# A nanobody against a YtkA-like domain

## The starting interface

The starting design was a 118-residue nanobody (VHH) set against a YtkA-like domain-containing protein from Rhodobacterales.

Target sequence: MKTLATLLSMLCANLWATTALACQSEAEAKPLISTSPGEVSGVAILEPIPLSQPFGLQLLFCGKDATTIKEIKVGAVMPAHQHGMNYTPVVDALGDGRFAVSGMVFHMPGLWAVQIAATGRAMPMYFTLEVHAR

Starting nanobody: EVQLVESGGGLVQAGGSLRLSCAASGSISDYNVMRWYRQAPGKQRELVASIFGRRLTAYVDSVKGRFTISRDNAENTLYLQMNSLKPEDTAVYYCWDYDYRRGGVEYWGQGTQVTVSS

A model of the two together, with the target as the first chain:
Amino acid sequence: MKTLATLLSMLCANLWATTALACQSEAEAKPLISTSPGEVSGVAILEPIPLSQPFGLQLLFCGKDATTIKEIKVGAVMPAHQHGMNYTPVVDALGDGRFAVSGMVFHMPGLWAVQIAATGRAMPMYFTLEVHAR
Amino acid sequence: EVQLVESGGGLVQAGGSLRLSCAASGSISDYNVMRWYRQAPGKQRELVASIFGRRLTAYVDSVKGRFTISRDNAENTLYLQMNSLKPEDTAVYYCWDYDYRRGGVEYWGQGTQVTVSS
Repeated sequence: MKTLATLLSMLCANLWATTALACQSEAEAKPLISTSPGEVSGVAILEPIPLSQPFGLQLLFCGKDATTIKEIKVGAVMPAHQHGMNYTPVVDALGDGRFAVSGMVFHMPGLWAVQIAATGRAMPMYFTLEVHAR
Repeated sequence: EVQLVESGGGLVQAGGSLRLSCAASGSISDYNVMRWYRQAPGKQRELVASIFGRRLTAYVDSVKGRFTISRDNAENTLYLQMNSLKPEDTAVYYCWDYDYRRGGVEYWGQGTQVTVSS
């Protein structure tokens, strides 16, 4: 029956979403959007975003190969304005797929796309998170 | 739909340099992940370099410090600057494009030959 096949497909999609939420048992965690093929998922926990002042975020990566990540690079762009953050944030590994990012600075209000590169033994993985700076 | 056309390949002596270009027929933005792959005769296609946004780059160890990936979104073009070329860099080089907003479709170019002689 076509309806039974549709229900099974929806259950499989919900399993992916549930896995991402389980990676994020912490309050105020926001899921990262994967922008490359891969088996790793992640979430971000952001501090408040003050204009033109430093803020930070934590990244938590989950999934089968999350522990193979050795290096994180973080940047940000404003898609509507074709420019980005002028400073390179500092990233510290905290262990168990968790990373602390500091020195983020958004100098204009509006939509920012935070961009994340995760590299290690596997193929490079990329993620984004869209946030608004007020 | 995106079409990718590589250029800039050729024959070069070891120690030389080449710059590859990949022209895209569609718009490229900071949302795209783009890569260079290469395939030597009798071998599997392998990653060479990857870029997300303007500067989130990654390289395989064998090319770090010698190759530089870059992109120009206004020109819809991806580049690979290859310096200090070695005979083991001989391969067909392929451009790859991926935009997660378009359902994650992968686009491939047809390749450009790079040959490095001793």

Residues are numbered sequentially along each chain, without an antibody numbering scheme. All structures and effects described here are unverified predictions from a structural model.

The nanobody's CDR2 lay against target strands bearing Lys73, Gln115 and Tyr126. Its CDR1 reached the target's Val77, Pro79 and Glu130, while CDR3 covered the target loop from Ile33 to Pro37. The binder's Arg35 and framework Leu47 met another target loop at Met123 and Pro124.

Each variant was compared with the parent sequence, meaning the best design up to that point, and was carried forward only if it improved on it.

## The aromatic contacts

In mutant F52I, predicted binding was greatly diminished. The binder's Phe52, in CDR2, had rested on target Thr35, Gln115 and Tyr126, and with isoleucine no reliable complex emerged. A shorter side chain that branches next to the backbone may have been unable to span these residues.

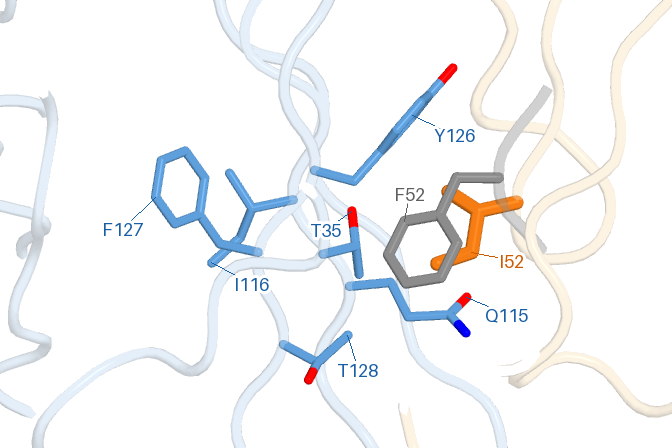
F52I beside target Thr35, Gln115 and Tyr126, with the old side chain gray, the new one orange and target residues blue. Each close-up shows one of several predicted models, with close polar atoms joined by dashes; the text counts only contacts that most of the models share.

The Y100W variant was likely to bind about as well as the parent sequence. Tryptophan covered the same target residues as CDR3 Tyr100, namely Ile33, Thr35 and Thr128. The site apparently had room for a larger ring but offered no reward for it.

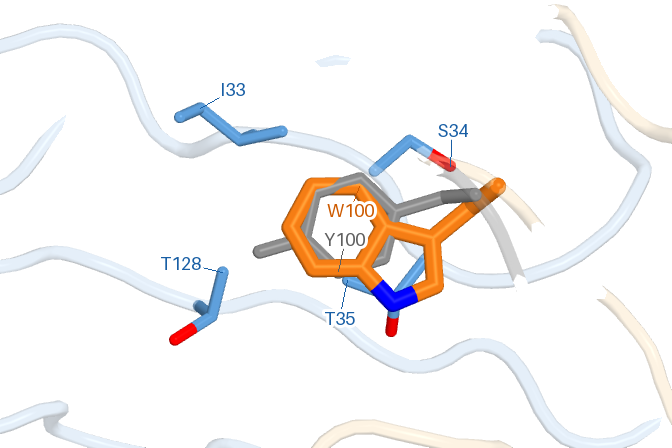
Y100W with target Ile33, Thr35 and Thr128.

R55G/Y98H was probably a neutral change. Glycine gave up the hydrogen bond from CDR2 Arg55 to target Thr88. In CDR3, Tyr98 had lain across target Thr35, Ser36 and Pro37, whereas histidine touched Ser36 and hydrogen-bonded to the Thr35 backbone. Either both replacements mattered little or their effects cancelled.

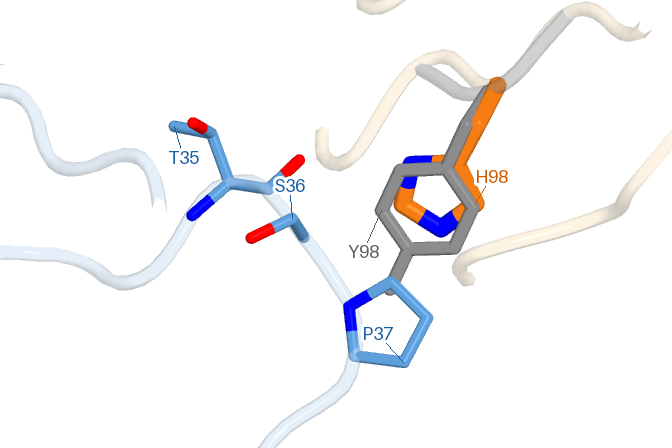
Y98H with target Thr35, Ser36 and Pro37.

For I51W/Y98F, the computed verdict was a loss. The binder's Ile51 had only grazed target Tyr126, and phenylalanine removed the hydroxyl from the ring lying on the target's Thr35 loop. The variant had no dependable placement. Tryptophan may have crowded the base of CDR2, but the two effects could not be separated.

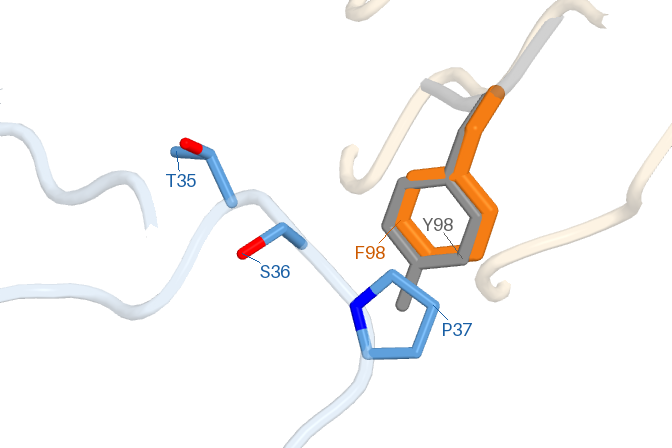
Y98F with target Thr35, Ser36 and Pro37.

## CDR2 against the target strands

Mutant G53R was classified as strongly affinity-reducing in the model. The binder's Gly53 had made only glancing contact with target Gln115, yet arginine left the binding mode uncertain. Glycine probably supplied clearance or a backbone conformation that other residues adopt poorly.

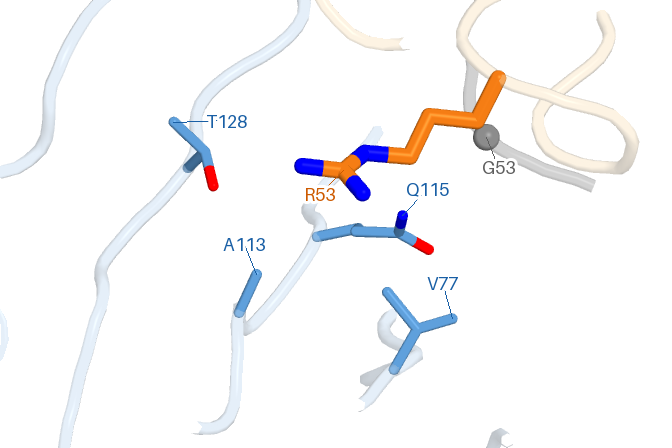
G53R near target Val77, Ala113 and Gln115.

With L56I, predicted binding fell sharply. The binder's Leu56 had nestled among target Lys73, Gln115, Ile116 and Ala117, its backbone hydrogen-bonded to Tyr126. The isoleucine variant could not be placed with confidence. Since the two residues are isomers, shape evidently mattered beyond hydrophobicity.

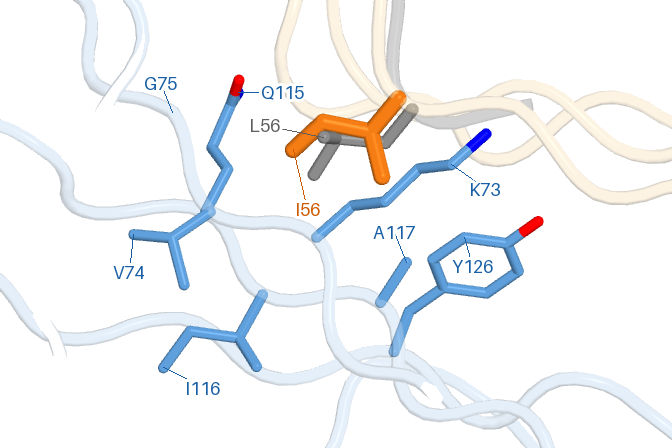
L56I among target Lys73, Gln115, Ala117 and Tyr126.

The F52L/T57W variant was expected to bind less avidly than the parent sequence. It shortened the side chain facing target Thr35, Gln115 and Tyr126, and added bulk at binder Thr57, whose backbone had bonded to target Lys73. No clear complex formed, and either replacement could have been responsible.

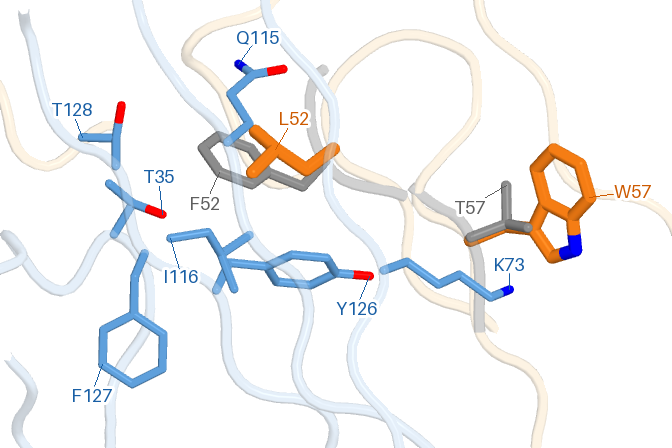
F52L/T57W with target Thr35, Lys73, Gln115 and Tyr126.

A58L/E106T probably made a much worse binder. CDR2 Ala58 had sat against target Pro124, while CDR3 Glu106 merely brushed Pro37. The model found no convincing arrangement. Leucine may have been too large beside the proline, although it was never tested alone.

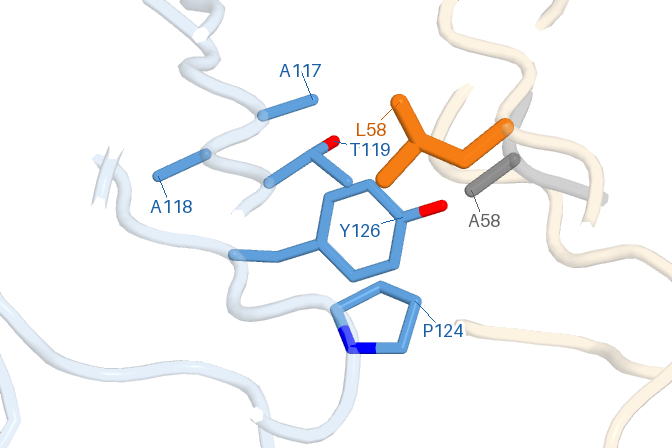
A58L near target Ala117, Pro124 and Tyr126.

## The CDR3 and CDR1 flanks

The prediction for Y100F was a large loss. Removing only the hydroxyl from the binder ring on target Ile33, Thr35 and Thr128 left no trustworthy complex. Tyrosine and the tolerated tryptophan both carry a hydrogen-bond donor, so some polarity may have been needed. Neither showed such a bond to the target, however, and the contacts did not explain the result.

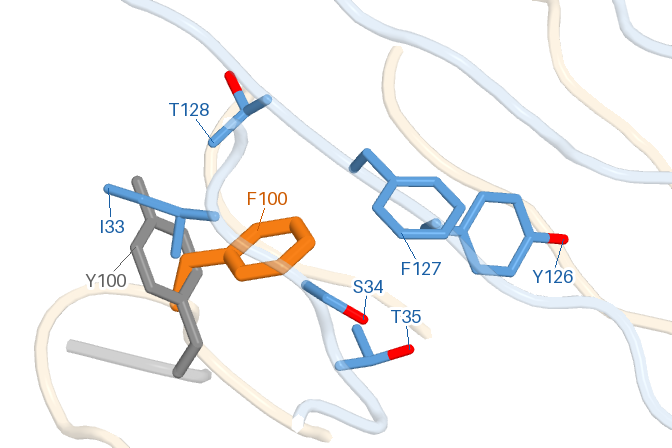
Y100F with target Ile33, Thr35 and Thr128.

D30T/Y31M was classed as affinity-enhancing in the model and became the parent sequence. Like Asp30, the binder's Thr30 touched target Val77 and made a backbone hydrogen bond to Gln115, but it also bonded to Gln82. Met31 settled on target Ala113, giving up Tyr31's contact with Pro79 and hydrogen bond to Glu130. Meanwhile, binder Arg54 lost its hold on target Gln82 and His83. The new polar bond and the nonpolar packing could each have contributed.

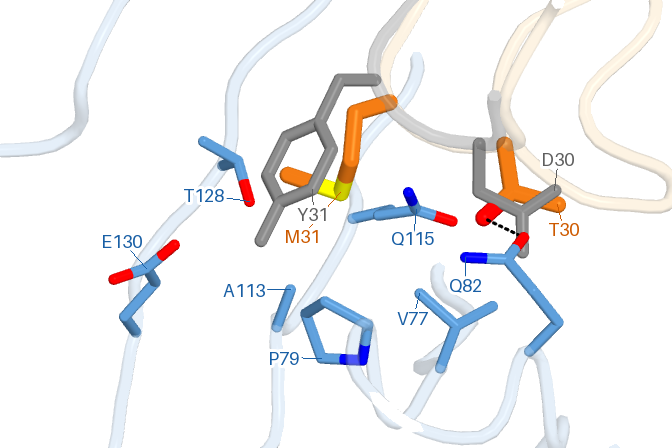
D30T/Y31M with target Val77, Gln82, Ala113, Gln115 and Glu130.

Mutant M31S/S50G showed greatly diminished binding in the prediction, with no well-defined complex. Serine was probably too short to reach target Ala113 as Met31 had. Glycine removed the CDR2 side chain that had touched and hydrogen-bonded to target Tyr126. Either loss might have sufficed.

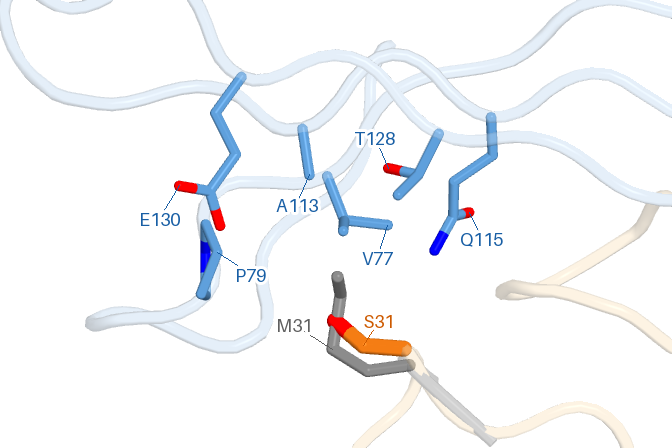
M31S near target Val77, Ala113 and Thr128.

## The CDR2 turn and its neighbors

The G53V/L56N variant was likely to bind far less avidly than the parent sequence. Valine added bulk near target Gln115, while asparagine put a polar amide where binder Leu56 had fitted against target Lys73, Val74 and Gln115 through Ala117. Its position on the target was unresolved, consistent with the earlier sensitivity of both sites.

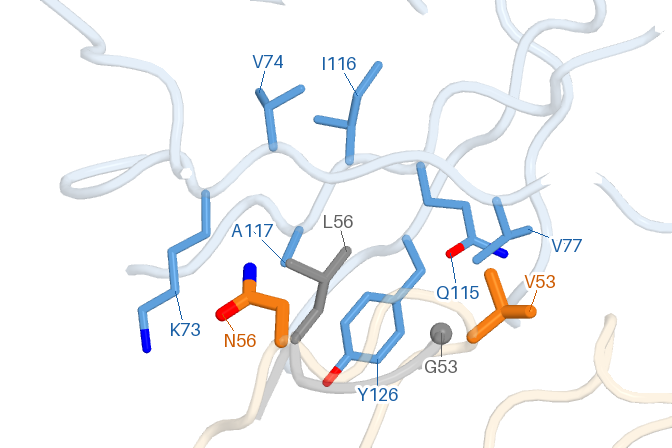
G53V/L56N laid onto the earlier design's pose, with target Lys73, Val74, Val77 and Gln115.

R54Y/R55Y probably made a better binder, and it was carried forward. In the parent sequence, Arg54 had touched target Val77 and Gly84 and bonded to the Gly84 backbone. Tyr54 kept the Val77 contact and bonded to the target's Gln82 backbone instead. Neither Arg55, by this stage, nor Tyr55 held a steady contact, and binder Arg35 lost its bond to the target's Pro124 backbone. Tyr54 offered the more visible explanation, though removing positive charge from the loop might also have helped.

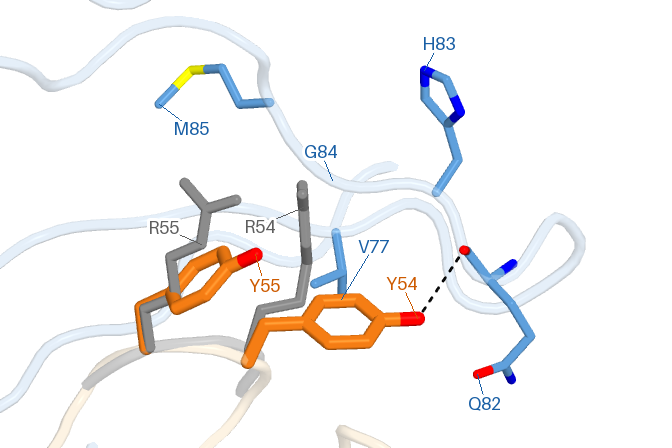
R54Y/R55Y with target Val77, Gln82 and Gly84.

For F52M, the computed verdict was a gain, and this variant became the parent sequence. The binder's Met52 met the same target residues as phenylalanine, Thr35, Gln115 and Tyr126, so the contacts alone did not explain the improvement. A flexible, unbranched chain may have kept the reach that isoleucine and leucine lacked while fitting more closely than a rigid ring.

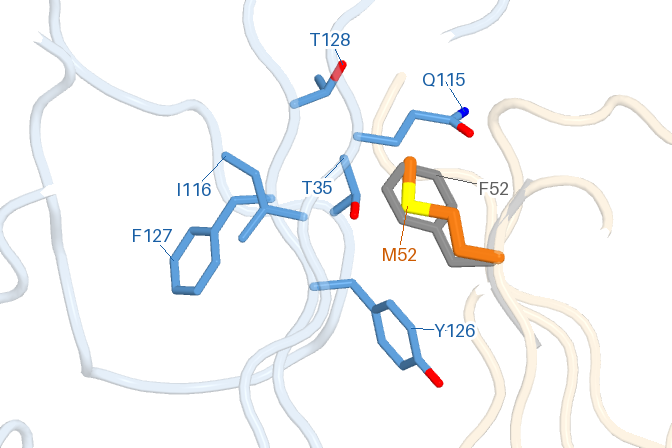
F52M with target Thr35, Gln115 and Tyr126.

Mutant S50Y/Y54H fell in the strongly affinity-reducing class of predictions. Tyrosine put a large ring where binder Ser50 had bonded closely to target Tyr126, and histidine shortened the side chain that had reached the target's Gln82 backbone. No credible complex remained. Crowding at Tyr126 was a plausible cause, but was not isolated.

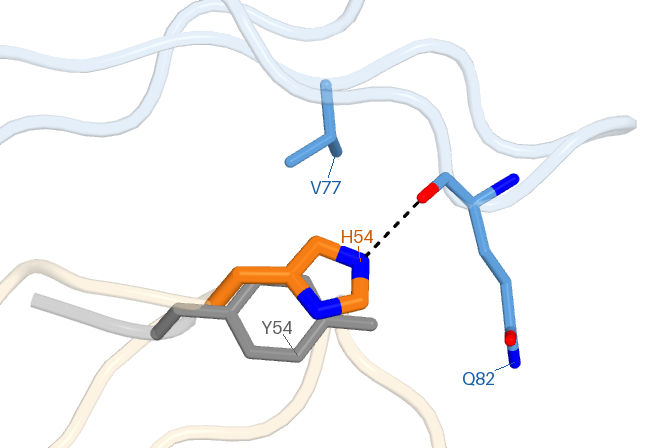
Y54H with target Val77 and Gln82.

With G53R/Y100W, modelled binding was much diminished. Trp100 retained tyrosine's contacts. Arg53 reached target Val77 and bonded to Gln82, while binder Tyr55 gained target Gly75 and Gln115. However, the binder lost the links from Thr30 to target Gln115, Met31 to Ala113 and Tyr54 to Gln82. Given the earlier single replacements, arginine was the likelier cause, apparently making its contacts at its neighbors' expense.

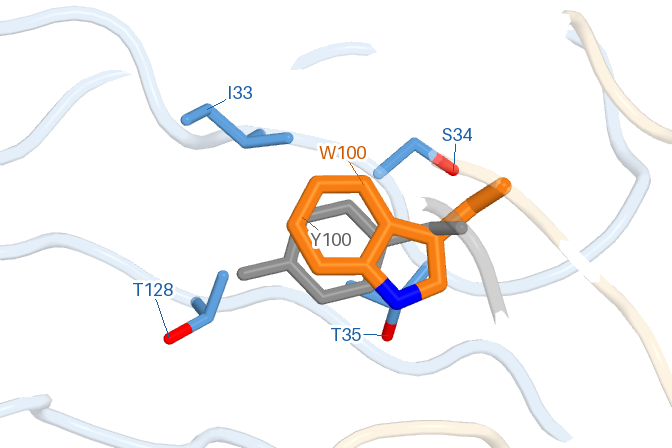
Y100W with target Ile33, Thr35 and Thr128.

The I51D/G53Y variant was expected to bind far more weakly than the parent sequence. Asp51, like isoleucine, scarcely reached target Tyr126. Tyr53 lay on target Val77 and Gln82, taking over Tyr54's bond to the Gln82 backbone, and Tyr55 engaged target Gly75 and Ala76. Binder Thr30 lost its bond to target Gln115, and Leu47 left Met123. Bulk at position 53 again seemed to rearrange the interface, although a charge at position 51 could also have unsettled CDR2.

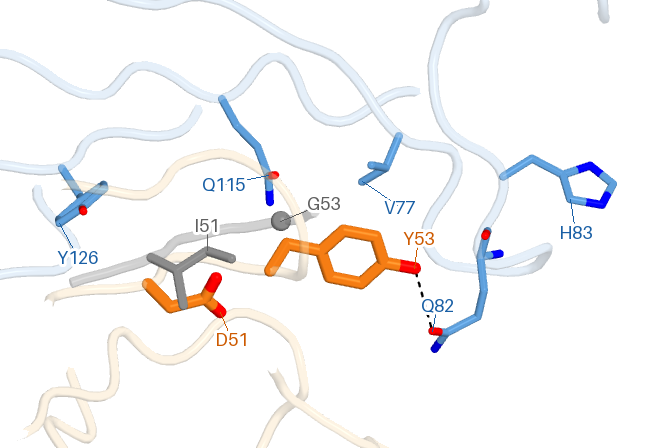
I51D/G53Y with target Val77, Gln82 and Tyr126.

M52F/Y98R probably produced a much poorer binder. Phenylalanine kept Met52's contacts and added target Thr128, but reversed an earlier gain. Arg98 only skimmed target Thr35, Ser36 and Pro37, where tyrosine had lain closely. Binder Trp96 also lost target Pro37, and Ser50 lost its backbone bond to Tyr126. Both replacements may have contributed.

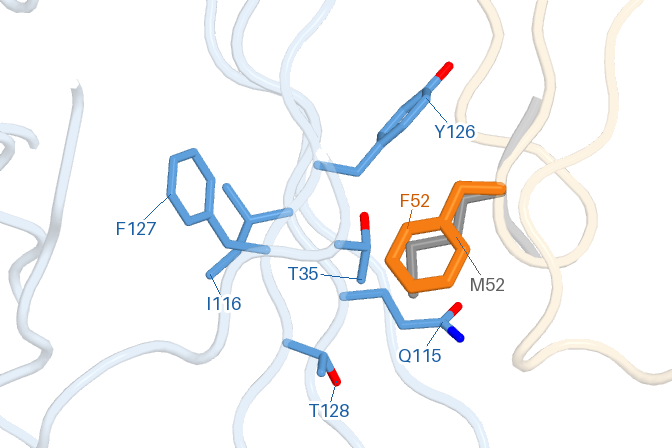
M52F with target Thr35, Gln115, Tyr126 and Thr128.

## The assembled interface

The best design carried D30T/Y31M/F52M/R54Y/R55Y. It had a confidently modelled interface and was predicted to bind far better than the starting nanobody.

Final nanobody: EVQLVESGGGLVQAGGSLRLSCAASGSISTMNVMRWYRQAPGKQRELVASIMGYYLTAYVDSVKGRFTISRDNAENTLYLQMNSLKPEDTAVYYCWDYDYRRGGVEYWGQGTQVTVSS

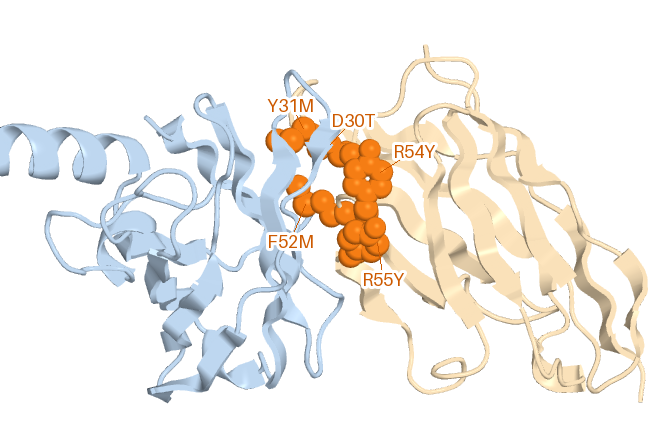
The final complex, with the target pale blue, the binder pale orange and side chains that differ from the start shown as orange spheres.

The predictions favored a closely fitted CDR2 against the target's Gln115 and Tyr126. That meant a small polar serine at binder position 50, a flexible methionine at 52, glycine at 53 and leucine at 56, with alanine at 58 beside target Pro124. Toward the target's Gln82 and Ala113, they favored the hydrogen-bonding Thr30 and Tyr54 and the nonpolar Met31, each introduced as part of a pair. Position 55 made no steady contact in the best design. Over the target loop from Ile33 to Pro37, they favored aromatic rings bearing a polar group at binder positions 96, 98 and 100.

The clearest things to avoid were isoleucine at 52 or 56, phenylalanine at 100 and a large side chain at 53. Paired replacements also cautioned against changing Ser50 or Ile51, enlarging Ala58 or placing arginine at 98. Throughout, the model rewarded side chains that fitted while leaving their neighbors' key contacts in place, and new contacts alone did not ensure a predicted gain.